Side-chain swaps in a nanobody against a bacterial DUF1653 domain-containing protein

Target sequence: MPGTVLAVDQTDTETLAVVPGRYRHFKGGYYDVLGTAEDSETSAMLVIYRRSGETAMWARPVGMFLETVVLNGSRVPRFRPVDA

Starting nanobody: QVQLQESGGGLVQAGGSLRLSCAASGRTFSIHDIGWFRKAPGKEREFVAAINAKTGNAYYADSVKGRFAFSRDNAKNTVYLQMNSLKPEDTAVYYCVALTDNSSSGGYTVYTYYWGQGTQVTVSS

Here is the predicted structure of the unmutated complex.
């Protein structure tokens, strides 16, 4: 989304809002959050996750993981927690 | 290792109040964040409130802002959640959760999650 920038300091400090478990992406598809890590050089808090059933891991700042998107005129979370 | 023990749940009428407690023991110096999640039947587990131990900043889910207040007694390694103006939709099992850091060497600190056993809160209309 051009022109949209999350403030890194705001949502990146809400680390416990993300916990390990399964999440559904708003476009459909499942991801597993494995946990969180802190980058020792930058102090960034990162969500460690992967597409369900795959081994490659990805890292994303907590704030970006928590962001909302507009879907059909409503704001929804980009990743919604689901029961396994 | 950290162990968490919740207390303070119960049955309350709508509009009432409860205070939840979570006592932490073990390696409590390693706690980075501590807070609360809740789980109601038929719903996904939901973040409620937490506090960052470094900054002292509490943060809340939108659904509870203005009604719930987080506090901490550092001497007792205990956190509290004051729940006011309770509604039937607040009915859930409330879990204390702590995010802890392990000692690190190198480029990353890996965080570990510890969960309590939960305490039932039931809000009747």
């Amino acid at each position: 989304m051009p022109g949209t920038v999350l403030a890194v300091d705001q949502t990146d400090t809400e680390t416990l809002a993300v916990v390990p478990g399964r999440y559904r992406h708003f476009k459909g598809g499942y991801y597993d959050v494995l946990g969180t890590a802190e980058d020792s050089e930058t102090s960034a808090m990162l969500v460690i996750y992967r597409r369900s059933g795959e081994t490659a891991m990805w890292a994303r700042p907590v704030g970006m993981f928590l962001e909302t998107v507009v879907l059909n005129g409503s704001r929804v979370p980009r990743f919604r927690p689901v029961d396994a | 290792q950290v162990q968490l023990q919740e207390s303070g749940g119960g049955l309350v009428q709508a509009g009432g109040s409860l205070r939840l407690s979570c006592a932490a023991s073990g390696r409590t110096f390693s706690i980075h964040d501590i807070g609360w999640f809740r789980k109601a039947p038929g719903k996904e587990r939901e973040f409620v409130a937490a506090i960052n131990a470094k900054t002292g900043n509490a943060y809340y889910a939108d659904s509870v802002k203005g009604r719930f207040a987080f506090s901490r007694d550092n001497a007792k390694n205990t956190v509290y959640l004051q729940m006011n103006s309770l509604k039937p939709e607040d009915t859930a099992v409330y879990y204390c959760v702590a995010l802890t850091d392990n000692s690190s060497s190198g480029g990353y600190t890996v965080y570990t999650y510890y969960w309590g056993q939960g305490t039932q809160v039931t809000v009747s209309s």

The site included a partly helical stretch of the target running to A17, the loop V18 to P20, and the strand G35 to D39 with the loop after it. Initially, the nanobody surrounded target L16 with CDR and framework side chains and laid CDR3 along the strand. Numbering is sequential along each chain, not by an antibody scheme.

None of these binders was made or tested, so all structures and outcomes are computed. Each design was built from and compared with the reference, the best design up to that point.

Design 1 swapped N to H at position 52 in CDR2, where the asparagine only grazed target T13. This was predicted to be harmless but no real gain, and the reference stayed. The histidine hydrogen-bonded to the target's T13 backbone, apparently too little to matter alone.

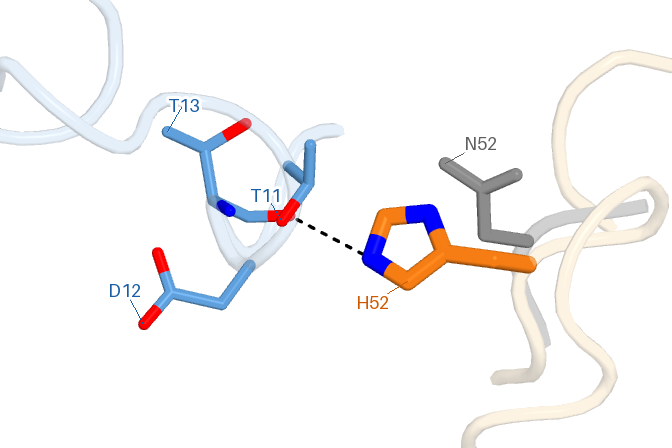
N to H at position 52 near target T11, D12 and T13, with the old side chain gray, the new one orange and the target blue. Here and below, any dashes link polar atoms that lie close in one sampled model; the discussion ignores those that don't recur across predictions.

Design 2 combined Y to R at position 59, Y to W at position 111 and Y to K at position 113. On the target, Y59 had contacted E14 to L16, Y111 had lain over T36 to E38 and M45, and Y113 had covered L16, V19 and P20. The set was predicted to destabilize the complex severely and was dropped. No reliable binding arrangement emerged. Each tyrosine had supplied both packing and hydrogen bonding, so any of the swaps could have been responsible.

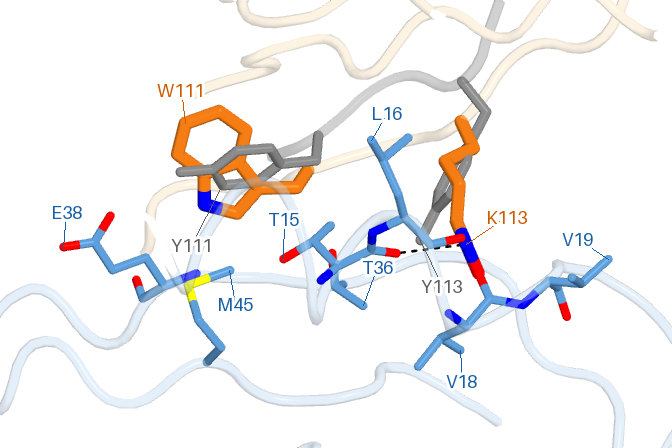
Y to K at position 113 and Y to W at position 111, with target L16, V19, T36, E38 and M45.

Design 3 swapped L to P at position 99 and Y to F at position 111, both in CDR3. The leucine had rested against target T15 and L16, and the tyrosine had hydrogen-bonded to target E38. Predicted to be very harmful, the pair was discarded. The nanobody could not be placed with confidence. Proline restricts the backbone and may have distorted the base of CDR3, while phenylalanine lacks tyrosine's hydroxyl.

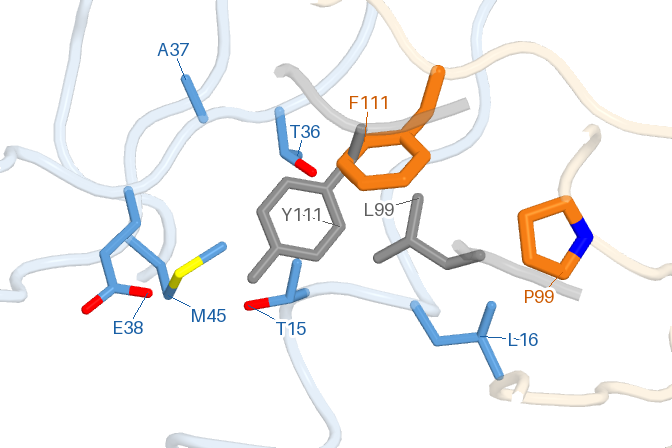
Y to F at position 111 and L to P at position 99, near target T15, L16, E38 and M45.

In design 4, the swap was V to L at position 110, a CDR3 residue that had just brushed target T36. It was predicted to stabilize the complex, and this became the reference. The leucine reached target L34, G35 and I48. Added hydrophobic contact probably outweighed the loss of backbone pairing between binder G107 and T109 and target S40 and E38.

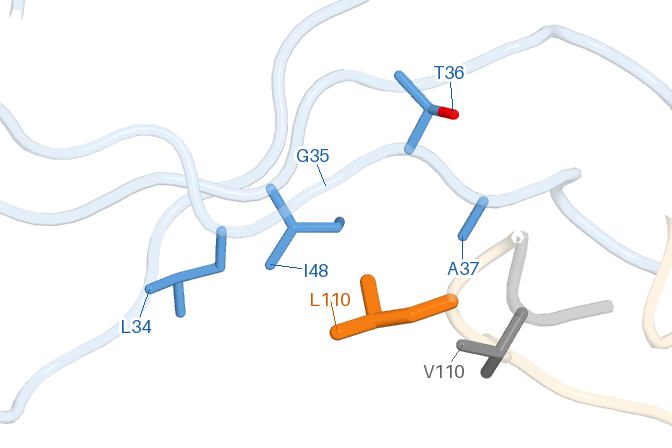
V to L at position 110, with target L34, G35, T36 and I48.

Design 5 swapped D to Q at position 33 in CDR1, where the aspartate lay against target L16. The swap was predicted to be harmful and was not kept. Yet the glutamine hydrogen-bonded to the target backbone at T13, T15 and L16 and to the T15 side chain. These contacts did not explain the result.

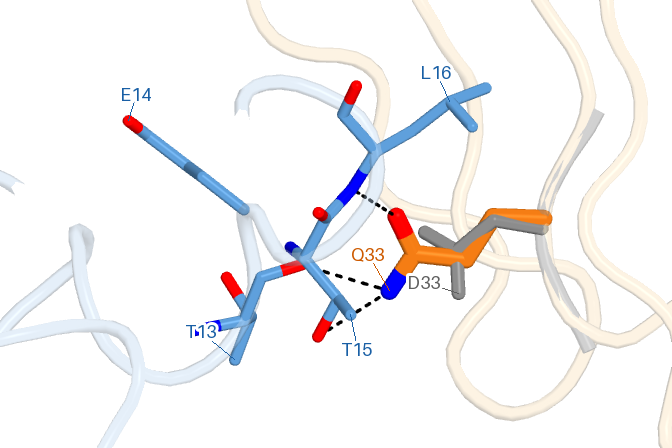
D to Q at position 33 beside target T13 to L16.

Design 6 paired G to S at position 106 with Y to F at position 111. The glycine had no lasting target contact, while the tyrosine touched target T36, E38 and M45. The pair was predicted to be harmless, leaving the reference unchanged. The serine stayed clear of the target, and the phenylalanine lost E38 but kept the T36 backbone bond and M45 packing. The hydroxyl thus seemed dispensable, making proline the likelier problem in design 3.

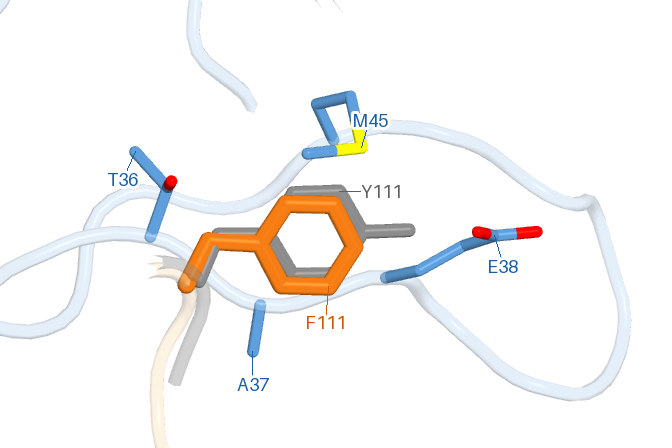
Y to F at position 111, with target T36 to E38 and M45.

Design 7 swapped V to R at position 97, one of the binder residues enclosing target L16. A large destabilization was predicted, and the valine stayed. No dependable complex was modelled, probably because a long, charged side chain did not suit the hydrophobic space around that leucine.

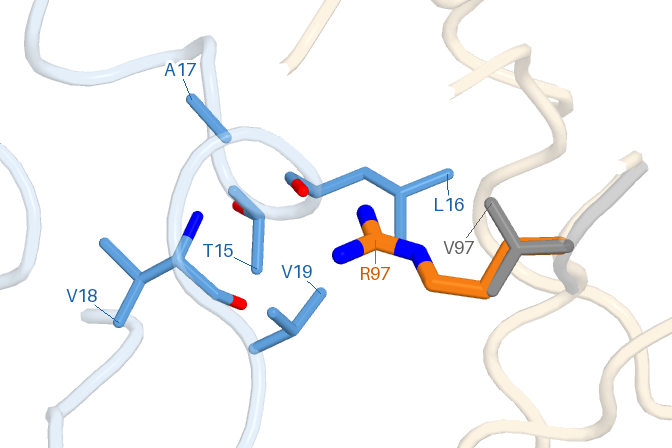
V to R at position 97, overlaid on the earlier design's pose, with target T15 to V19.

Design 8 swapped D to L at position 33 and T to H at position 109. The aspartate had touched target L16, and the threonine had no persistent partner. Together they were predicted to be very harmful and were set aside. The nanobody's placement became uncertain. Leucine may have fitted poorly beside the target's polar backbone, but its effect could not be separated from the histidine's.

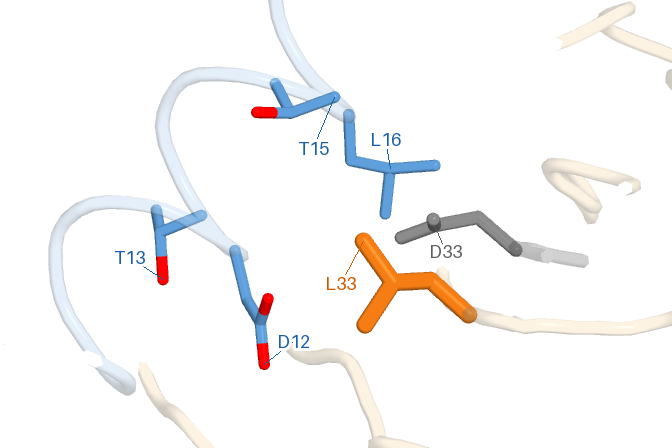
D to L at position 33 near target D12, T13, T15 and L16.

Design 9 combined A to F at position 50 with Y to K at position 113. Both old residues had touched target L16, and the tyrosine also hydrogen-bonded to target V18 and T36. This design was predicted to destabilize the complex greatly and was dropped. It gave no trustworthy pose. Phenylalanine could have crowded L16, and lysine would have replaced a ring with a charge on a largely nonpolar patch.

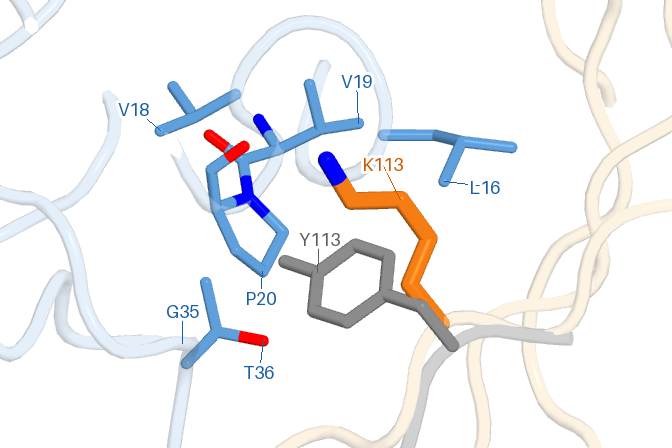
Y to K at position 113, overlaid on the earlier design's pose, with target L16, V18, V19, P20 and T36.

Design 10 swapped D to R at position 33, next to target L16. The predicted effect was very harmful, so the reference stood. No clear binding mode remained, suggesting that arginine's bulk or positive charge did not fit there.

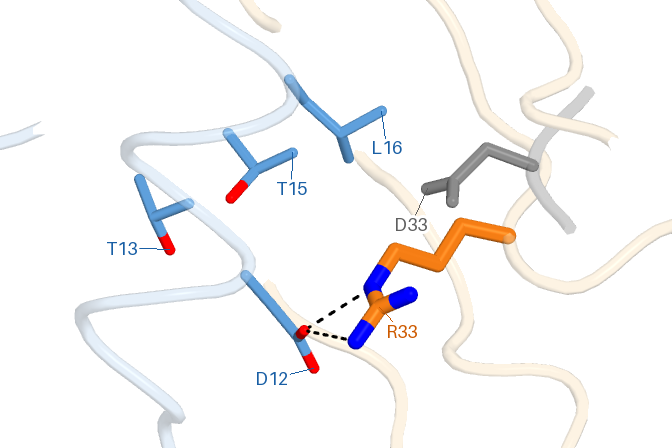
D to R at position 33, with target D12, T13, T15 and L16.

Design 11 swapped N to H at position 52, G to R at position 107 and T to V at position 109. None of the old residues held a consistent target contact. The combination was predicted to be helpful and became the reference. H52 hydrogen-bonded to the target backbone at T11 and T13. R107 formed salt bridges with target D39 and E41, and backbone pairing with target S40 and E38 returned at R107 and V109. Matching the acidic loop was a plausible reason, though the arginine was never tried alone.

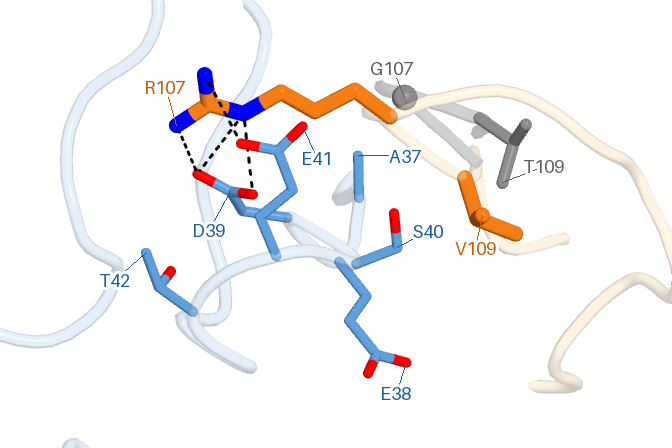
G to R at position 107 and T to V at position 109, along target A37 to T42.

Design 12 swapped D to Y at position 33, where the aspartate still met target L16. It was predicted to be strongly destabilizing and went no further. The model found no convincing placement, and as with arginine, the side chain may simply have been too large.

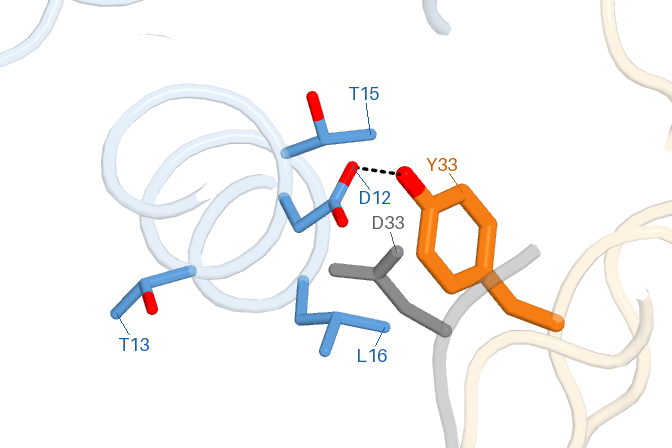
D to Y at position 33 near target D12, T13, T15 and L16.

Design 13 swapped G to F at position 106 and L to G at position 110. The glycine's backbone had hydrogen-bonded to target S40, while the leucine by now only skimmed target T36, A37 and I48. Severe harm was predicted, and neither swap was kept. The binding geometry was unresolved. The lost contacts looked too modest to explain this, so a change in CDR3 shape may have contributed.

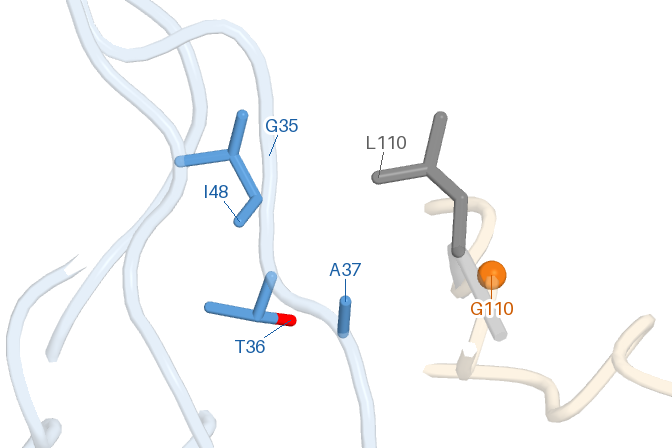
L to G at position 110, overlaid on the earlier design's pose, with target G35 to A37 and I48.

Design 14 swapped R to S at position 107 and Y to F at position 108. The arginine had engaged target D39 to E41, and the tyrosine had leaned on target D39 and L46. The pair was predicted to destabilize the complex and was dropped. Neither new residue stayed in contact, and binder G106 and V109 lost their backbone bonds to the target. This part of CDR3 appeared to have come loose, consistent with the salt bridges anchoring it, although the tyrosine may also have mattered.

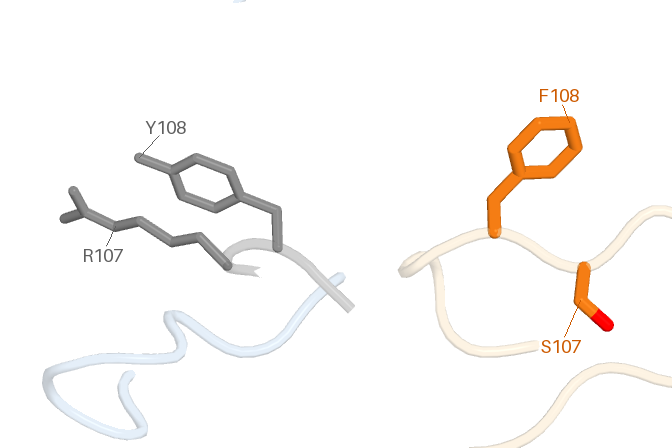
R to S at position 107 and Y to F at position 108, with the old binder overlaid on the new pose and no target residue close enough to draw.

Design 15 swapped I to R at position 34, H to N at position 52 and T to Q at position 55. The isoleucine had grazed target L16, the histidine had bonded to target T11 and T13, and the threonine had touched T11. These swaps were predicted to be harmful, and the reference held. N52 and Q55 contacted target T13 but no longer T11. That loss may have mattered, as may placing arginine at a position that usually faces the nanobody's core.

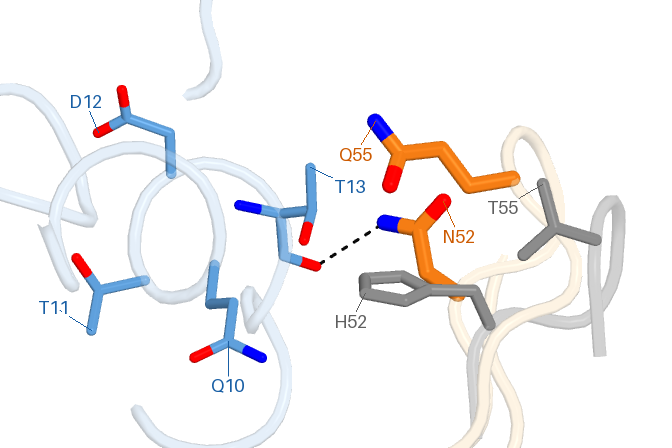
H to N at position 52 and T to Q at position 55, with target Q10 to T13.

Design 16 swapped I to V at position 34, at the fringe of target L16. It was predicted to be harmless, without displacing the reference. Valine made equally little contact, as expected for a conservative swap at the edge of the interface.

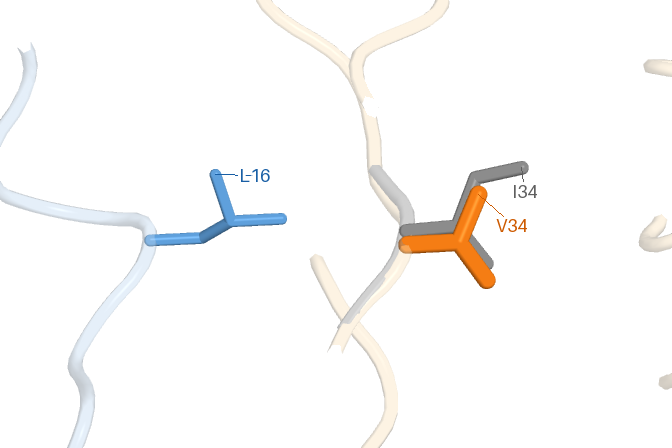
I to V at position 34 near target L16.

Design 17 swapped L to I at position 99, where the leucine rested on target T15. Harm was predicted, so the leucine stayed. Isoleucine touched target L16 instead, while binder A50 lost L16 and binder F47 lost target A17. Branching closer to the backbone may have disturbed the surrounding fit.

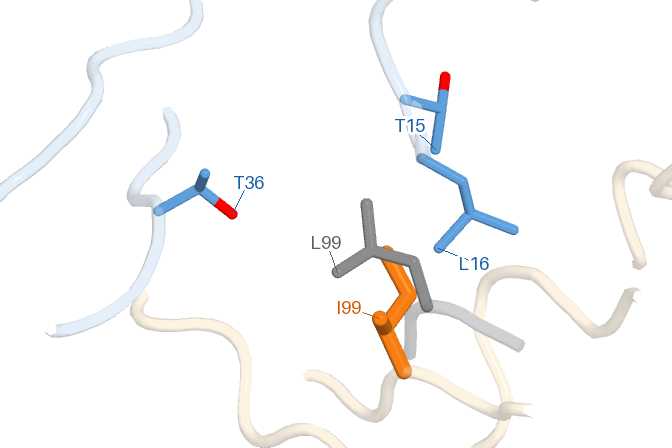
L to I at position 99, with target T15, L16 and T36.

Design 18 swapped D to F at position 33, L to M at position 99 and Y to H at position 108. The old residues had touched target L16, T15, and D39 with L46, respectively. The set was predicted to be very harmful and was discarded. No credible pose was found. The ring at position 33 was a suspect, given design 12, but the other swaps could have contributed.

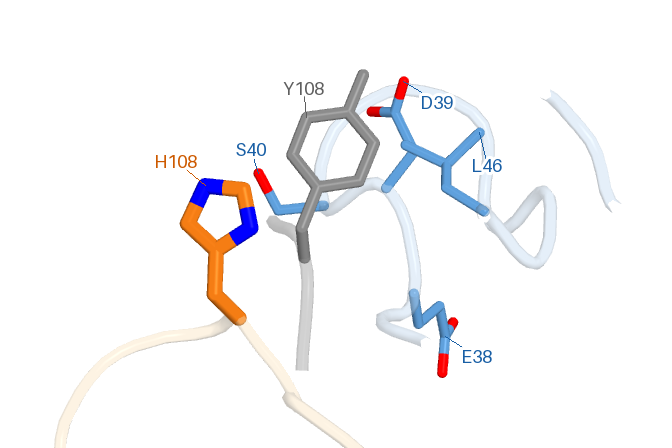
Y to H at position 108, with target E38 to S40 and L46.

Design 19 paired D to Q at position 33 with D to R at position 101. D33 had lain against target L16, and D101 had no regular target contact. The pair was predicted to stabilize the complex and became the reference. Q33 hydrogen-bonded to target T13, T15 and L16, and R101 formed a salt bridge with target E38. Since glutamine alone was predicted to be harmful in design 5, the charge reversal near E38 was an appealing explanation, but the reference had also changed in between.

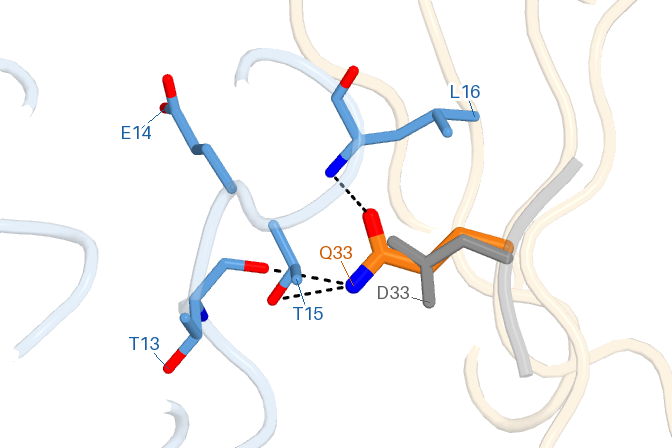
D to Q at position 33, with target T13 to L16.

Design 19 was the best overall, predicted to be far more stable in complex than the starting nanobody, with a confidently modelled interface. It carried Q33, H52, R101, R107, V109 and L110.

Final nanobody: QVQLQESGGGLVQAGGSLRLSCAASGRTFSIHQIGWFRKAPGKEREFVAAIHAKTGNAYYADSVKGRFAFSRDNAKNTVYLQMNSLKPEDTAVYYCVALTRNSSSGRYVLYTYYWGQGTQVTVSS

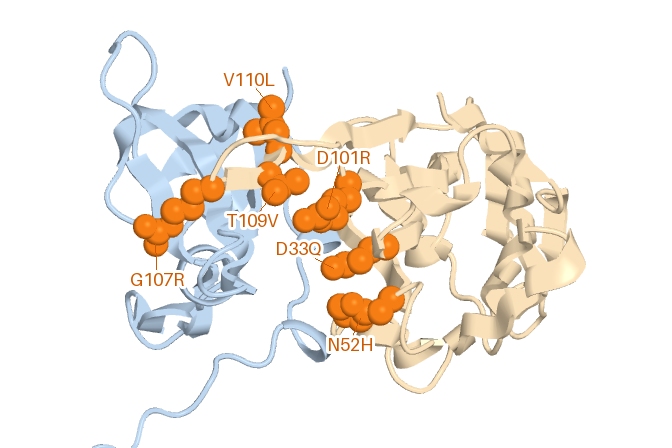
The whole final complex, with the target pale blue, the binder pale orange and side chains that differ from the start as orange spheres.

For this target, the predictions favored a close, mostly hydrophobic fit around T15 to P20, supplied by binder F37, F47, A50, Y59, V97, L99, Y113 and W115. Along the target's strand, they favored backbone pairing, a ring at binder position 111 over M45, and leucine over valine at 110. The best design also met the target's acidic E38, D39 and E41 with arginines at 101 and 107, and its backbone from T11 to L16 with hydrogen-bonding H52 and Q33, though these helped only in combinations.

The predictions argued against arginine at binder position 97, arginine or aromatic rings at 33, and isoleucine at 99. Proline at 99, lysine at 113 and phenylalanine at 50 were suspect, but appeared only alongside other swaps. Overall, the predictions favored positive charge facing the target's acidic residues, with no added bulk or positive charge around its L16.